Swapping residues in an antibody against a molybdopterin synthase subunit

The target was the molybdopterin synthase sulfur carrier subunit from Chloroflexota: MAIVFVPYALRKYCEDKNIVEISGKTLGELIDNLESRYPGTKAHLLEEGSIKPGVAAVVNHTTTRKGLLEKIDDDSEIHFINAVSGGSI

The starting antibody Fv, with its heavy chain (HC) and light chain (LC) each numbered sequentially: VH: EVQLQQSGPELEKPGASVKISCMASGYTSISKNSNWVKQSNGKSLEWIGNIWLNNGGTRYNQKFKDKATLTVDKSSSTAYMQLKSLTSEDSAVYYCARYERGRGSLLSFDYWGQGTSVTVSS VL: DIVMTQSPATLSVTPGDRVSLSCRASQSLSNGVHWYQQKSHESPRLLIKYNLQTGIPSRFSGSGSGSDFTLSINSVEPEDVGVYYCQNVGEEPITFGSGTKLEIK

All structures and binding effects here are computed estimates that only experiments could confirm.

Consider LC N31D, in CDR-L1. Predicted affinity fell far below that of the parent sequence, meaning the best design so far. N31 had rested against target K17 and hydrogen bonded to the backbone of N18 and I19. Aspartate lacks asparagine's hydrogen-donating amide, a plausible cause, although the variant could not be placed reliably on the target.

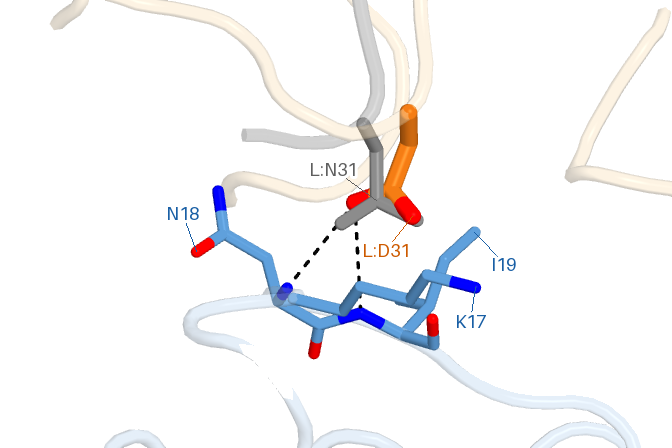
LC N31D, with the old side chain in gray, the new one in orange and target K17, N18 and I19 in blue. Throughout, dashed lines are the polar contacts of just the one model drawn; the description keeps to bonds found in a majority of the models.

The HC N55P variant was predicted to engage the target less strongly than the parent sequence. In CDR-H2, N55 had hydrogen bonded to target T62 and the backbone of N60. Proline, which has no polar side chain and constrains a loop, only grazed T62. LC E92 also lost its bond to target H79.

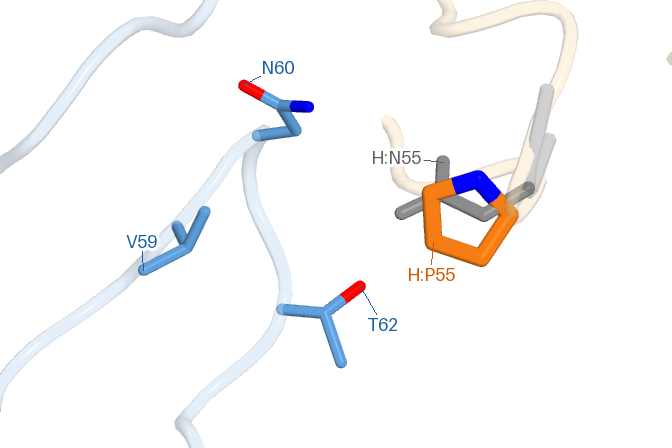
HC N55P with target V59, N60 and T62.

As a result of HC G104L/S105D, predicted affinity decreased sharply. Both CDR-H3 residues had lightly brushed target E21, and the variant had no dependable docked structure. An aspartate beside that glutamate might be repelled, but the two swaps could not be judged separately.

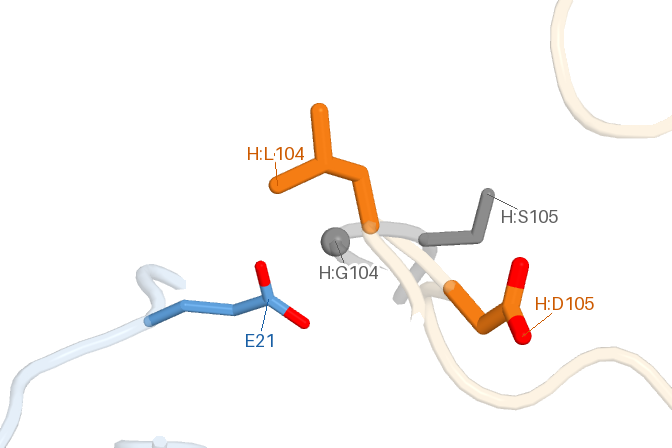
HC G104L/S105D with target E21.

With HC L107R/LC Y50L, modelled affinity rose above that of the parent sequence. In CDR-H3, L107 had lain against target F5 and I19, while arginine kept only F5. In CDR-L2, Y50 had skimmed target K17, and leucine made no lasting contact. These contacts did not explain the gain or assign it to either swap. Both were carried forward.

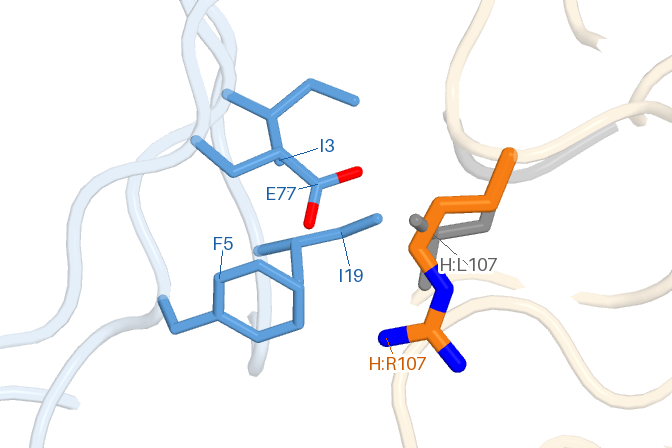
HC L107R with target I3, F5, I19 and E77.

Predicted engagement of the target by the HC W52Y variant intensified. The CDR-H2 tryptophan had leaned on target N60, D75 and S76. Tyrosine stayed against N60 and D75 and added hydrogen bonds to D73 and D75, suggesting that a ring with a hydroxyl suited this acidic loop. HC R107 also formed a salt bridge with target E77, while HC N33 traded its bond to E77 for one to the D75 backbone. Y52 joined the parent sequence.

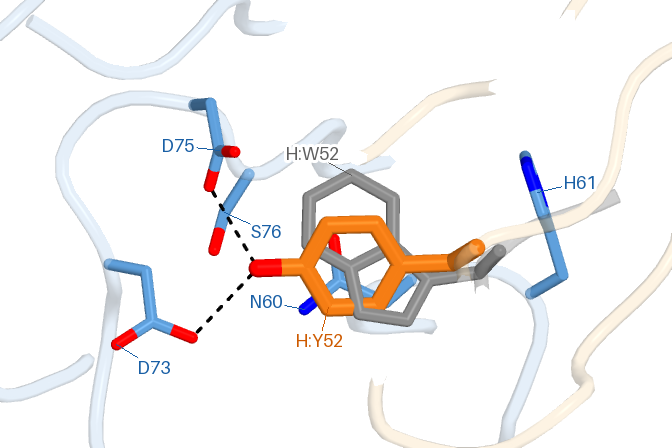
HC W52Y with target N60, H61, D73, D75 and S76.

Next came HC N33E/G104L, which lowered predicted affinity. In CDR-H1, N33 had bonded to the target's D75 backbone and touched E77. Glutamate bonded to H61 instead and put a negative charge near E77, a likely penalty. Leucine at 104 also lost the backbone hydrogen bond that glycine had by then formed with target E21, so either swap could have contributed.

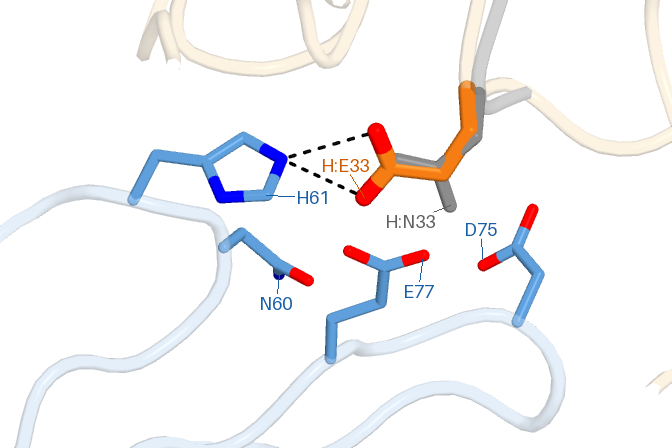
HC N33E with target N60, H61, D75 and E77.

The LC S30I variant bound less strongly than the parent sequence in the model. This CDR-L1 serine had hydrogen bonded to the backbone of target D16. Isoleucine sat against D16 and K17 without that bond, and nonpolar bulk was apparently poor compensation on a charged loop.

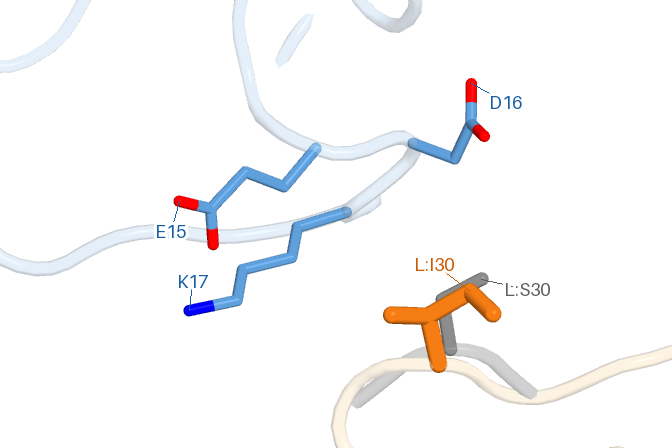
LC S30I with target E15, D16 and K17.

With HC S31N/LC G90R, computed affinity dropped steeply. Asparagine in CDR-H1 made fuller contact with target D75 than serine had. In CDR-L3, glycine had only skirted target F5, N18 and I19, whereas arginine bonded to N18 but brought its positive charge close to R11. Hydrogen bonds from HC Y52 to D75 and LC N31 to the N18 backbone disappeared. Repulsion and crowding at 90 were plausible causes, though neither swap was tested alone.

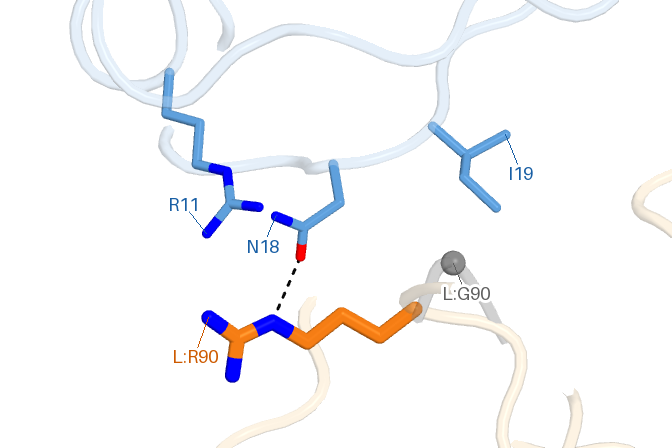
LC G90R with target R11, N18 and I19.

The HC G57L variant's predicted affinity sank far below that of the parent sequence. The CDR-H2 glycine had lain just within reach of target N60, H61 and T62. Leucine pressed against H61 and T62, but HC K32 lost its salt bridge to target D75, and HC Y52 and LC E92 lost contact area at D75 and F5 respectively. The added bulk may have shifted the wider interface.

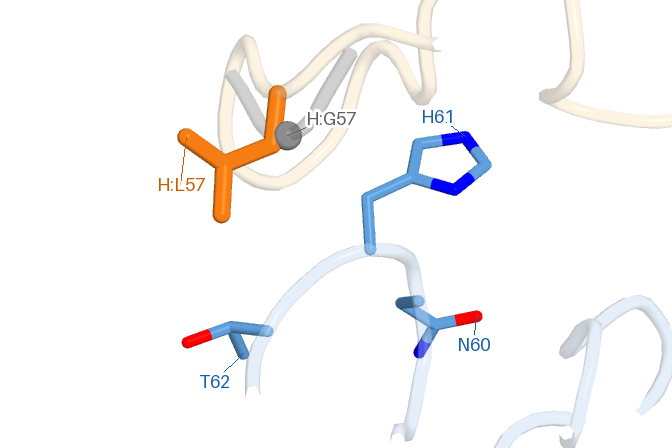
HC G57L with target N60, H61 and T62.

Modelled engagement by the LC E92L variant waned greatly. Glutamate and leucine at this CDR-L3 position both rested on target F5. Leucine might have seemed a natural partner for an aromatic ring, and the contacts offered no explanation for the loss.

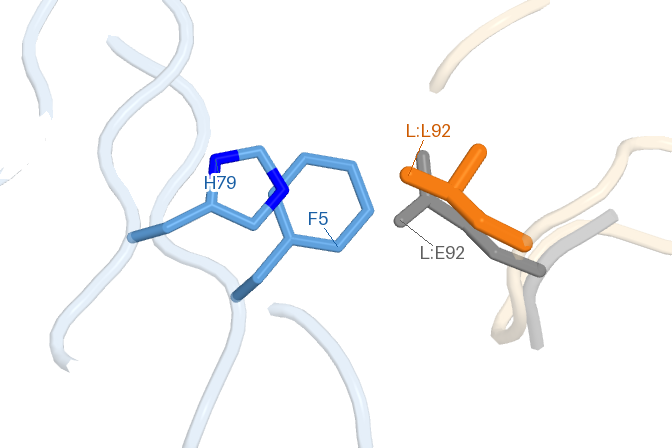
LC E92L with target F5 and H79.

Consider HC R101Q/LC E91Y. Relative to the parent sequence, predicted affinity was lowered. R101 in CDR-H3 had formed a salt bridge with target D74, and E91 in CDR-L3 another with R11, plus a hydrogen bond to N18. Glutamine only grazed D74 and D75, and tyrosine merely lay against N18. The HC K32 bridge to D75 went too. Lost charge pairing probably mattered, though each swap's share was unknown.

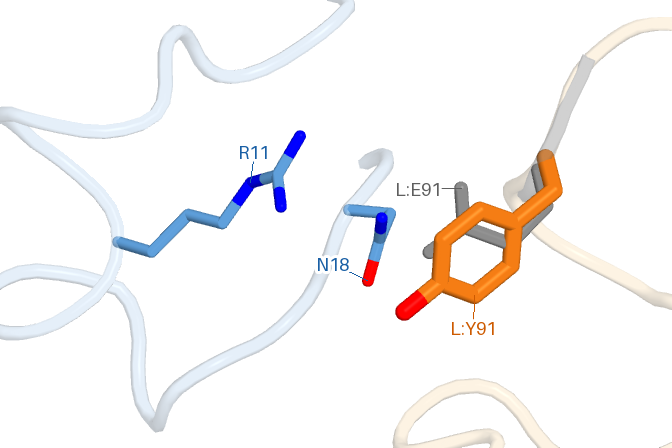
LC E91Y with target R11 and N18.

The HC N54S/E100P variant was predicted to engage the target more strongly than the parent sequence. N54 in CDR-H2 had brushed target D73, but neither serine nor either residue at 100 made persistent contact. Elsewhere in CDR-H3, R103 reached target M1, S105 gained a hydrogen bond to E21, and R107 settled against I3. Proline may have shaped the loop or usefully removed a negative charge, but the credit belonged to the pair, and both were kept.

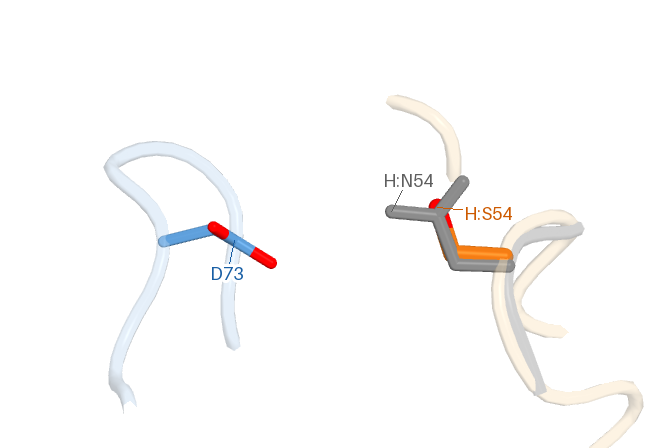
HC N54S with target D73.

As a result of HC N50R/G104H, computed affinity decreased substantially. Arginine in CDR-H2 kept asparagine's hydrogen bond to target H61 and added a salt bridge to E77. Histidine bonded to and touched target E21, which glycine had held through its backbone. However, HC K32 lost its bridge to D75, and HC N33 its bond to H61. The larger side chains may have made their contacts at the expense of others.

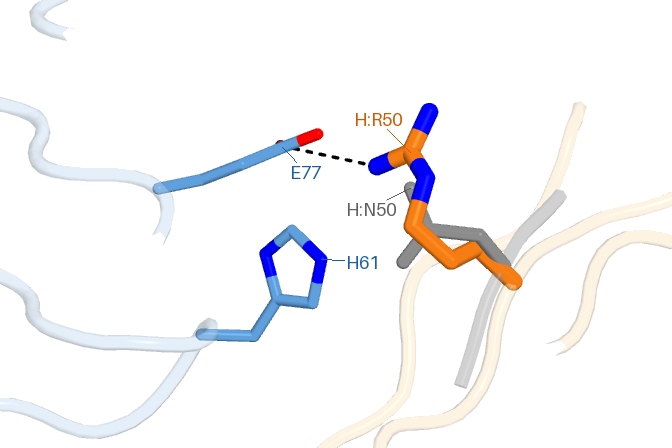
HC N50R with target H61 and E77.

For HC N50D/S105T, predicted affinity slipped below that of the parent sequence. Threonine preserved serine's hydrogen bonds to target E21. Aspartate preserved the H61 contacts but placed a negative charge near target E77, making it the likelier, though unproven, cause. As with arginine at 50, the HC K32 bridge to D75 and the HC N33 bond to H61 were lost.

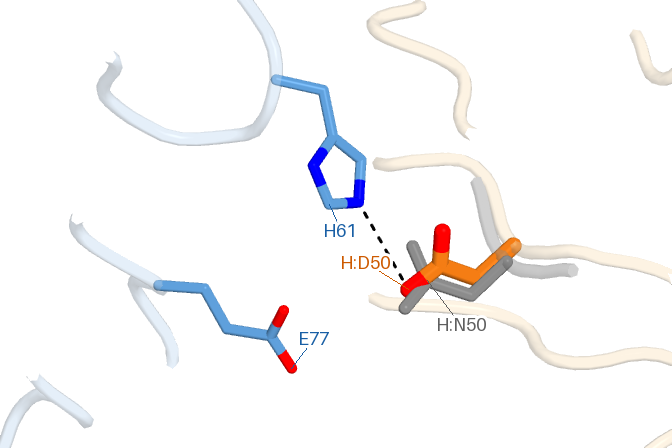
HC N50D with target H61 and E77.

Predicted engagement by the HC G104Y variant persisted essentially unchanged, and the parent sequence kept glycine. The backbone bond to target E21 survived, although HC Y99 lost contact with target I3. Position 104 could evidently take a large side chain, so bulk alone there was an unlikely explanation for the earlier paired losses.

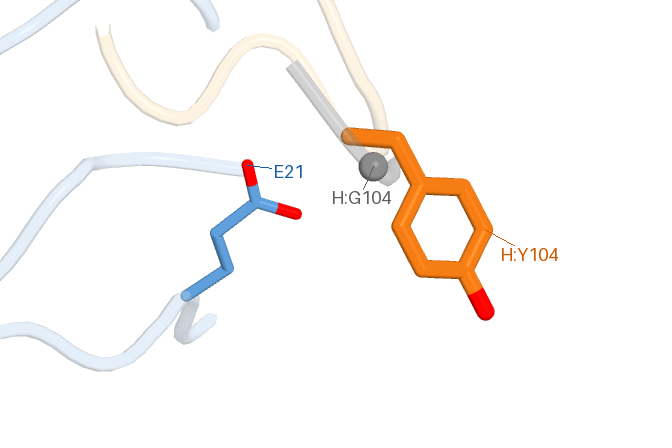
HC G104Y with target E21.

Then came HC R59G, and modelled affinity was lowered. The CDR-H2 arginine had lain against target H61 and H79 and hydrogen bonded to H79. Glycine scarcely reached H61. LC E92 picked up a bond to H79, but HC K32 and N33 lost their links to D75 and H61 described above. The long side chain seemed to help seat this part of the antibody.

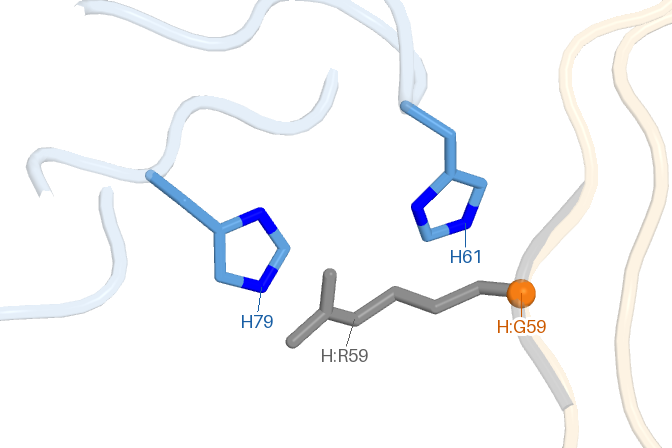
HC R59G with target H61 and H79.

The HC K32N/S105R variant was expected to bind less strongly than the parent sequence. Both positions kept their backbone bonds, to target D75 and E21 respectively. But asparagine in CDR-H1 lost lysine's salt bridge to D75, and arginine lost serine's side-chain bond to E21 without forming a bridge of its own. Either loss could have mattered.

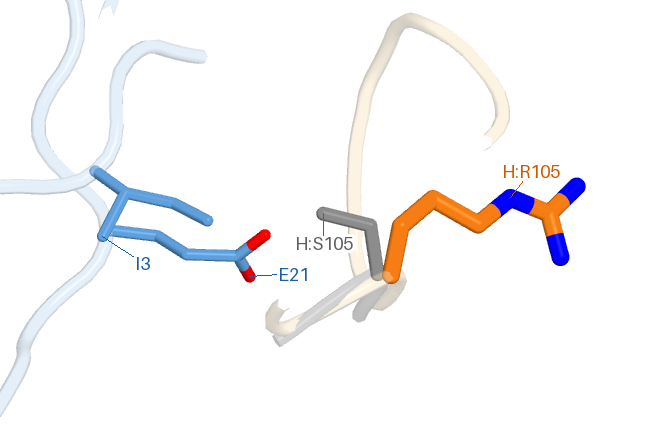
HC S105R with target I3 and E21.

With HC R59E/LC N31L, predicted affinity decreased drastically, and no trustworthy arrangement on the target emerged. The swaps removed the arginine that met target H61 and H79 and the amide that bonded to the N18 and I19 backbone. Both positions had already fared poorly when changed alone, so both may have contributed.

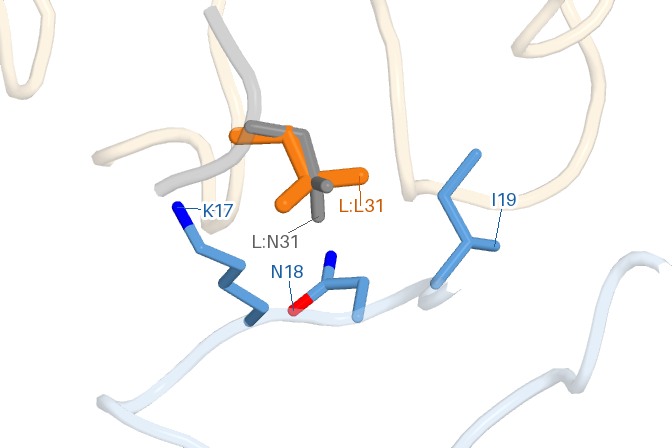
LC N31L, with the variant laid onto the earlier design's pose, beside target K17, N18 and I19.

The best design overall carried HC W52Y/N54S/E100P/L107R and LC Y50L. It had a confidently modelled interface and was predicted to bind far better than the starting antibody: VH: EVQLQQSGPELEKPGASVKISCMASGYTSISKNSNWVKQSNGKSLEWIGNIYLSNGGTRYNQKFKDKATLTVDKSSSTAYMQLKSLTSEDSAVYYCARYPRGRGSLRSFDYWGQGTSVTVSS VL: DIVMTQSPATLSVTPGDRVSLSCRASQSLSNGVHWYQQKSHESPRLLIKLNLQTGIPSRFSGSGSGSDFTLSINSVEPEDVGVYYCQNVGEEPITFGSGTKLEIK

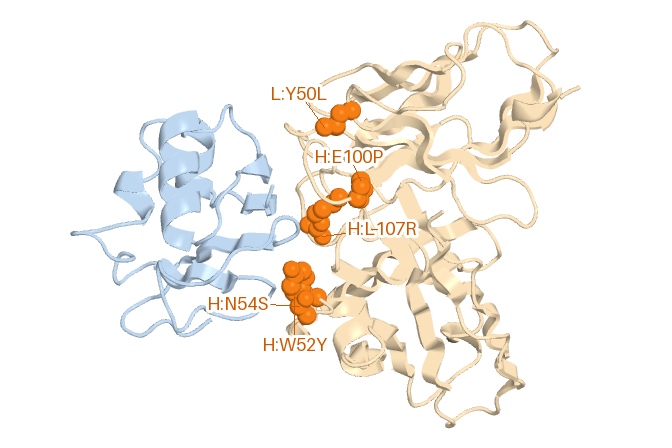
The final complex, with the target in pale blue, the binder in pale orange and the side chains that differ from the start as orange spheres.

For this target, the predictions favored positive charges and hydrogen bond donors facing the acidic stretch of D73, D74, D75 and E77. HC K32, R101 and R107 supplied salt bridges, and HC Y52 and Y99 supplied hydroxyl-bearing rings, with Y52 the only gain traced to a single swap. Around target N60, H61 and H79, they favored neutral amides at HC 33, 50 and 55, a long arginine at HC 59 and glycine at HC 57.

Along the target's I3, F5, I19 and E21, the preferred CDR-H3 offered close contact from Y99, L106 and R107, backbone bonds from 104 to 106, and a small hydroxyl at 105. Position 104 tolerated tyrosine without benefit. In the light chain, the predictions favored S30 and N31 bonding to the backbone of the target's D16 to I19 stretch, E91 opposite R11, and glutamate over leucine at 92.

They disfavored variants that put acids near target E77 or a positive charge near R11, replaced hydrogen-bonding side chains with nonpolar ones, or added contacts while dislodging existing ones. Several of those lessons came from paired swaps and remain less certain.